Designing a minibinder against a TatD family deoxyribonuclease

The target, a TatD family deoxyribonuclease from Fonsibacter: MIIDSHCHLDYEPLINNINDVLLNAKKNNITNLLTIGTSLESSKKVLEIVEKYENIYGAIGIHPNSTTSHLKDLDKLIDIKKKSKKIIGFGETGLDYFYKRSEKKDQIFSFEKHIEFAISEKVPVIIHTRDADEDTISIIKNYYKKTKFLIHCFTGSLDFAKNLLDLECLISFSGIITFKKSTDLRNVVKYVPMEKMLIETDSPYLSPDPLRGKSNEPANVKIVAENIAMIKKITLEEVANITTKNFKNFFFNE

The starting binder, 64 residues long: MKFRFKAPSELDADKYAQSVFEDVDYELYQDEDGNWVVEVDEEDLTEEEKERARAFFEELKRRR

The site consists mostly of loops. The binder's first helix lies against target Tyr11, Tyr99 and Tyr205 and pairs charges with target Arg130 and Asp202, while its second helix follows the target loop from Arg212 to Lys214. All structures and effects here are computed predictions, not measurements. Each round edits the reference, the best design so far.

1. Problem: Is there any binding penalty from K15H and Y16E? Solution: Yes, a penalty is predicted. In the reference, binder Lys15 forms a salt bridge with target Asp202, and it joins binder Tyr16 against target Tyr205. The variant cannot be placed reliably, but a shorter, mostly neutral histidine probably gives up the bridge, and glutamate lacks a ring for packing.

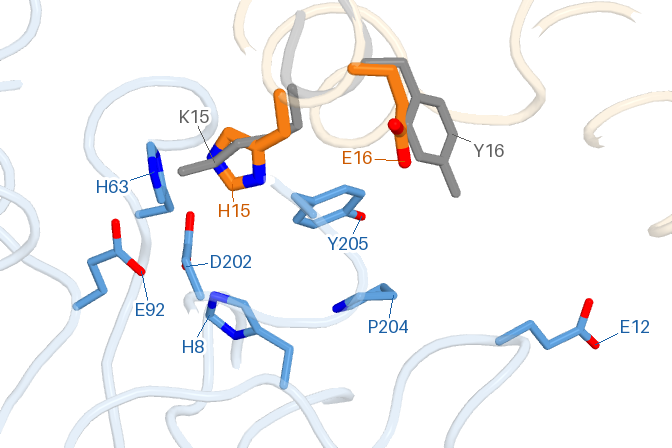
K15H and Y16E, with old side chains gray, new ones orange, and target residues including Asp202 and Tyr205 blue. In every panel, a dashed line is a polar contact in that particular model; the text goes by what most predictions agree on, which may be fewer bonds.

2. Problem: Is binding up, down or flat after D14S and D23N? Solution: Down, by prediction. Serine removes binder Asp14's like-charge encounter with target Asp96, but sacrifices its salt bridge to target Arg130 and its packing against Tyr99. Binder position 23 stays peripheral, so the lost bridge seems the likelier cause, along with hydrogen bonds lost by binder Glu22 and Tyr26.

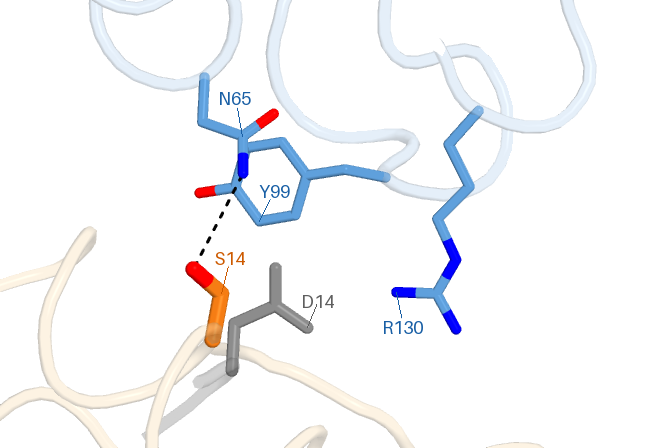
D14S beside target Asn65, Tyr99 and Arg130.

3. Problem: Do S19I, E22F, Y26R and R52Q leave binding increased, decreased or unchanged? Solution: Predicted binding is greatly decreased. In the reference, binder Ser19 hydrogen-bonds to the target's Leu206 backbone, Glu22 pairs with target Arg212, and Tyr26 hydrogen-bonds to target Arg130. No dependable complex emerges, but removing these polar groups plausibly outweighs relieving the repulsion between binder Arg52 and target Arg212.

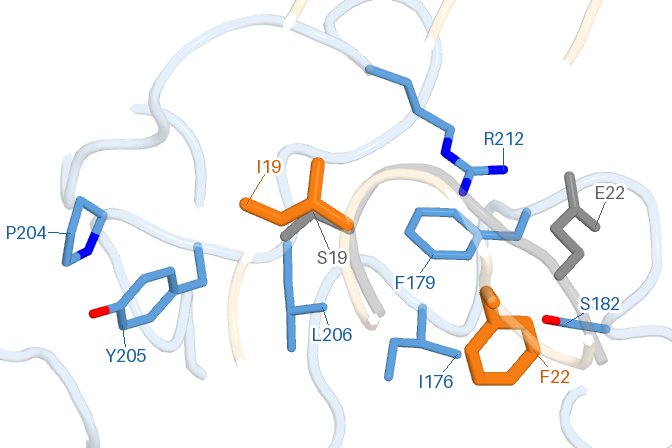
E22F and S19I, laid onto the earlier design's pose, near target Phe179, Leu206 and Arg212.

4. Problem: Are L11F, K15L, Y29L and E59R a good or bad idea for binding? Solution: A bad idea together, as predicted binding drops. Binder Leu11 rests on target Tyr11 in the reference, while positions 29 and 59 only graze the target. Leucine cannot reproduce binder Lys15's salt bridge, although the variant's uncertain placement prevents blaming any one edit.

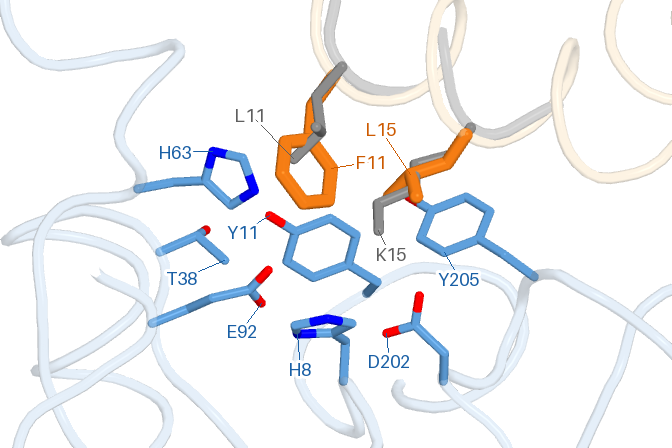
L11F and K15L near target Tyr11, Asp202 and Tyr205.

5. Problem: Do E22R, Y26F, E49D and R63G carry a binding penalty? Solution: Yes, the prediction shows one. The new contacts are uncertain, but E22R puts a positive charge where the binder paired with target Arg212, which would be expected to repel. Y26F also removes the hydroxyl that reaches target Arg130, and R63G the side chain lying on target Pro13.

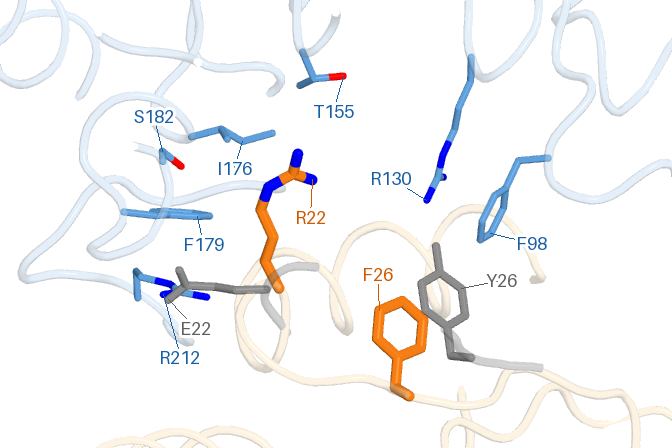
E22R and Y26F near target Phe98, Arg130 and Arg212.

6. Problem: Up, down or flat after V20T and E49D? Solution: Predicted binding is about flat, so neither edit is kept. Binder Thr20 gains a backbone hydrogen bond to target Arg212, while Asp49 loses a marginal contact with target Lys181. Losses elsewhere, including binder Glu22's bond to the target's Lys180 backbone, may cancel the gain.

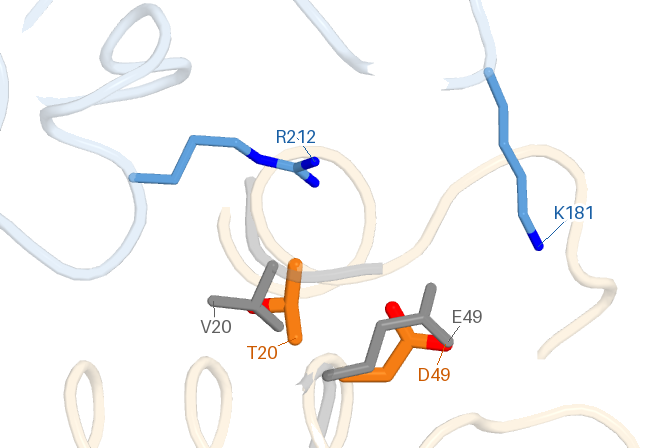
V20T and E49D with target Lys181 and Arg212.

7. Problem: How would you classify the effect of F56I on binding? Solution: Predicted binding is increased, and this becomes the reference. Isoleucine sits against target Gly213 and Lys214, as phenylalanine did. The smaller side chain may let the second helix settle, since binder Glu59 now hydrogen-bonds to target Ser215 and binder Arg63 to the target's Glu12 backbone.

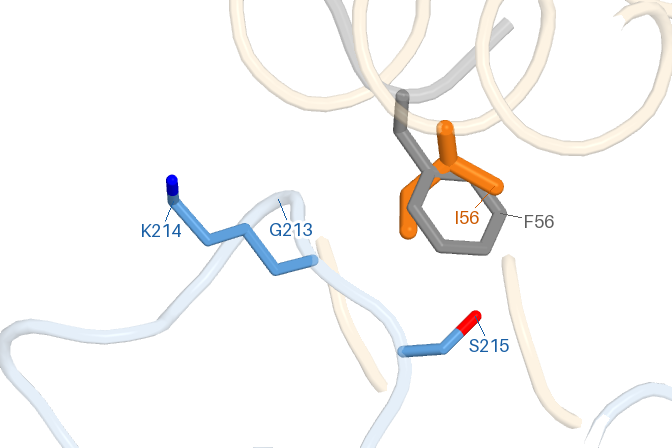
F56I beside target Gly213, Lys214 and Ser215.

8. Problem: Is Q18Y a good or bad idea? Solution: Bad, since modelled binding drops. Binder Gln18 only brushes the target, whereas tyrosine reaches target Thr155 and Ile176. However, binder Glu22 loses its packing against target Phe179, suggesting that the bulky ring gains contacts at a neighbour's expense.

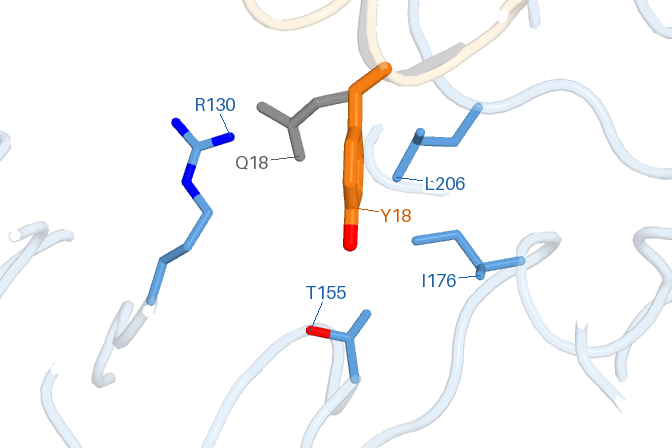
Q18Y among target Arg130, Thr155, Ile176 and Leu206.

9. Problem: Is there any penalty from L11K, D14L, R52Q and R63L? Solution: Yes, a large predicted one. With no trustworthy placement, the old contacts are our only guide. L11K puts charge into the packing against target Tyr11 and Thr38, D14L removes the partner of target Arg130, and R63L forfeits hydrogen bonding to target Glu12 and Ser215. Any could contribute.

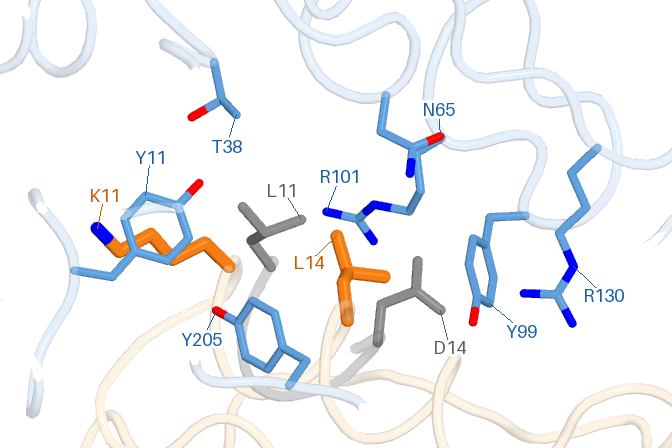
L11K and D14L near target Tyr11, Thr38 and Arg130.

10. Problem: Which way does binding move after K15H, Y16L, Q18L and E58R? Solution: Sharply down in the prediction. Binder positions 18 and 58 make little contact in the reference, so suspicion falls again on Lys15 and Tyr16, which between them hold target Asp202 and Tyr205. The variant's arrangement is too uncertain to confirm this.

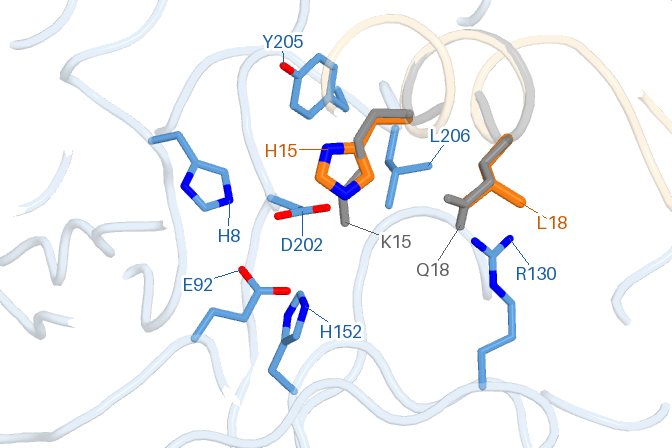
K15H and Q18L near target Arg130, Asp202 and Tyr205.

11. Problem: Is binding increased, decreased or unchanged by L11F and I56L? Solution: Increased, as modelled, and both edits enter the reference. Binder Phe11 keeps leucine's contacts with target Tyr11 and Thr38 and adds His8, His63 and Tyr205, a ring-rich pocket that seems to suit an aromatic group. Binder Leu56 gains a backbone hydrogen bond with target Gly213 and packing against Ser215. Neither edit earns sole credit, though round 4's loss now looks more attributable to L11F's companions.

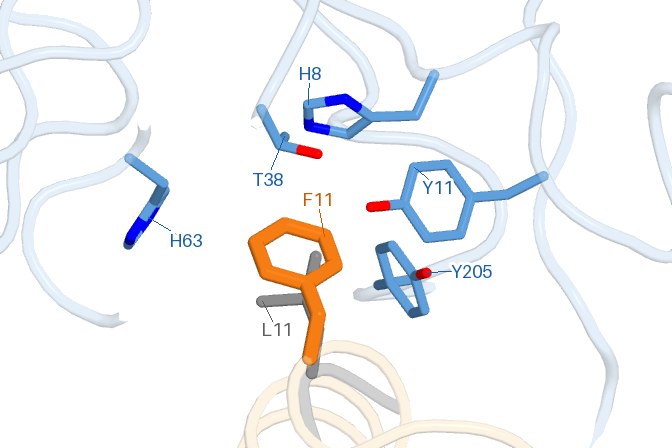
L11F among target His8, Tyr11, Thr38, His63 and Tyr205.

12. Problem: Good idea or bad: V20D? Solution: Bad, with a steep fall in predicted binding. Aspartate, like valine, only skims target Arg212, so its own contacts do not explain the result. Elsewhere, binder Phe11 loses target His8, and binder Leu56 and Glu59 lose target Ser215. Since threonine is tolerated in round 6, the charge may be what unsettles the binder.

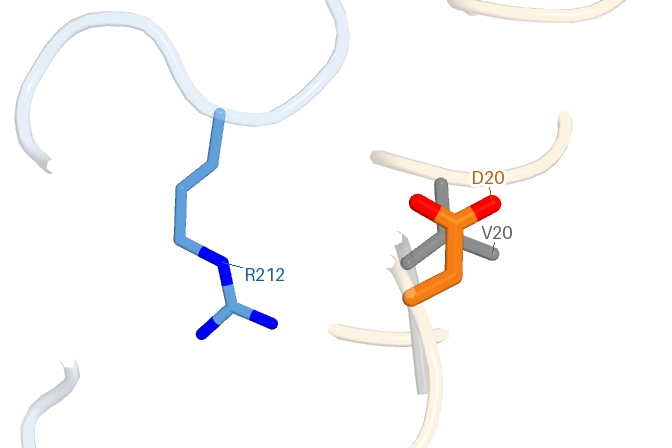
V20D beside target Arg212.

13. Problem: Does D12H cost any binding? Solution: Yes, a cost is predicted. Histidine lies against target Tyr11 and Tyr205 but lacks binder Asp12's hydrogen bond to the latter, and binder Asp14 loses its bond to target Asn65. A well-placed acceptor appears to be worth more here than extra packing.

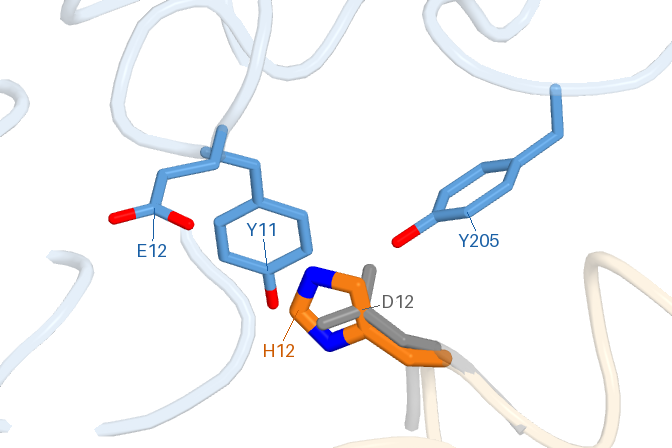
D12H with target Tyr11, Glu12 and Tyr205.

14. Problem: Is binding up, down or flat after K15G, Y16R, E48R and L60E? Solution: Far down, by prediction. Binder Arg16 still leans on target Tyr205, but K15G and E48R erase salt bridges to target Asp202 and Lys180, and L60E gives up packing against target Pro13. Glycine may also loosen the first helix.

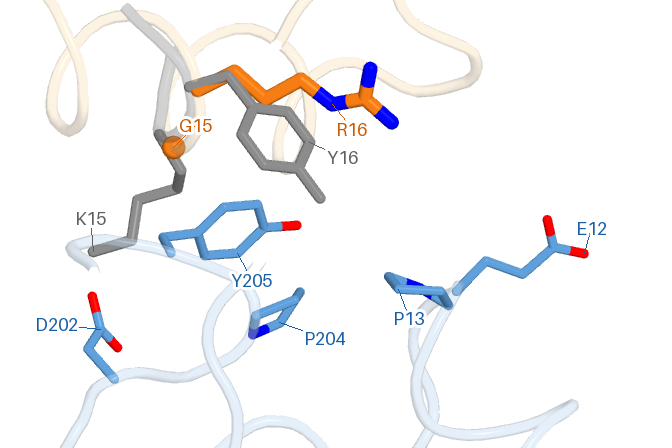
Y16R and K15G near target Pro13, Asp202 and Tyr205.

15. Problem: How would you classify Y26W, R52Y, A55R and F57L? Solution: Predicted binding is increased, and all four join the reference. Binder Tyr52 keeps contact with target Arg212 without arginine's like charge. Binder Arg55 reaches much further than alanine, hydrogen-bonding to the backbone of target Pro210 and Arg212. Binder Trp26 stays on target Phe98 but loses the bond to Arg130, and binder Leu57 makes no lasting contact. The gain plausibly comes from positions 52 and 55, though neither is tested alone.

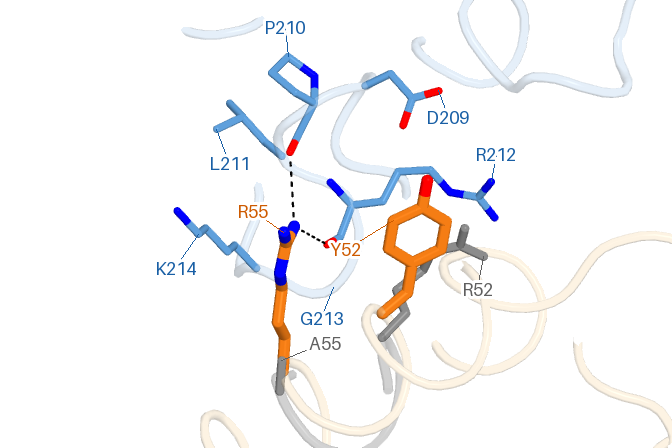
A55R and R52Y along the target loop from Asp209 to Lys214.

16. Problem: Are Q18N and E59N a good or bad idea? Solution: Bad, as computed binding drops. Binder position 18 remains marginal, and Asn59 settles against target Ser215, which glutamate only grazed. Binder Phe11 loses target His8, but the local contacts offer no clear explanation.

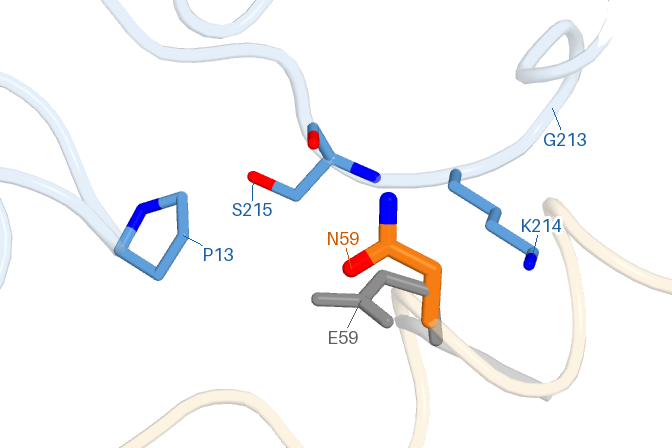
E59N near target Pro13, Gly213 and Ser215.

The best design comes from round 15 and is predicted to bind far better than the start. It carries L11F, Y26W, R52Y, A55R, F56L and F57L.

Its sequence: MKFRFKAPSEFDADKYAQSVFEDVDWELYQDEDGNWVVEVDEEDLTEEEKEYARRLLEELKRRR

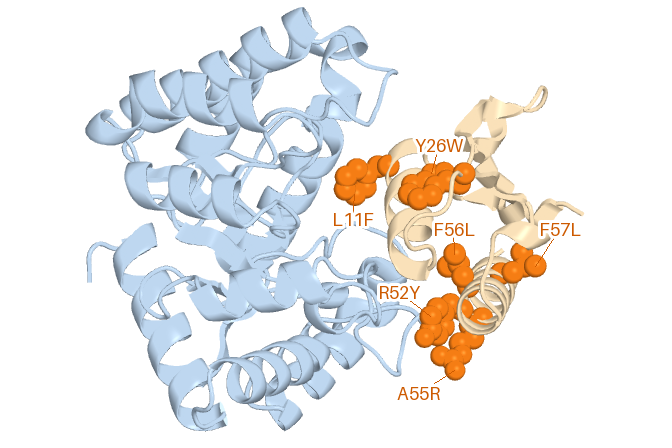
The final complex, with the target pale blue, the binder pale orange, and side chains that differ from the start as orange spheres.

What does this target want? On the binder's first helix, the predictions favor an aromatic Phe11 in the pocket by target His8 and His63, with binder Asp12 and Tyr16 engaging target Tyr205. They favor keeping complementary charges: binder Asp14, Lys15, Glu22 and Glu48 opposite target Arg130, Asp202, Arg212 and Lys180, respectively, although that evidence comes from combined edits. Binder Ser19 supplies a small hydrogen-bonding group for the target's Leu206 backbone, and position 26 a ring for target Phe98.

Along the target loop around Arg212 and Gly213, the favored binder combination is an uncharged ring at 52, a long hydrogen-bond donor at 55 and an aliphatic side chain at 56. The predictions discourage breaking the salt bridges, placing aspartate at binder position 20 or a bulky ring at 18, and trading Asp12's hydrogen bond for more packing.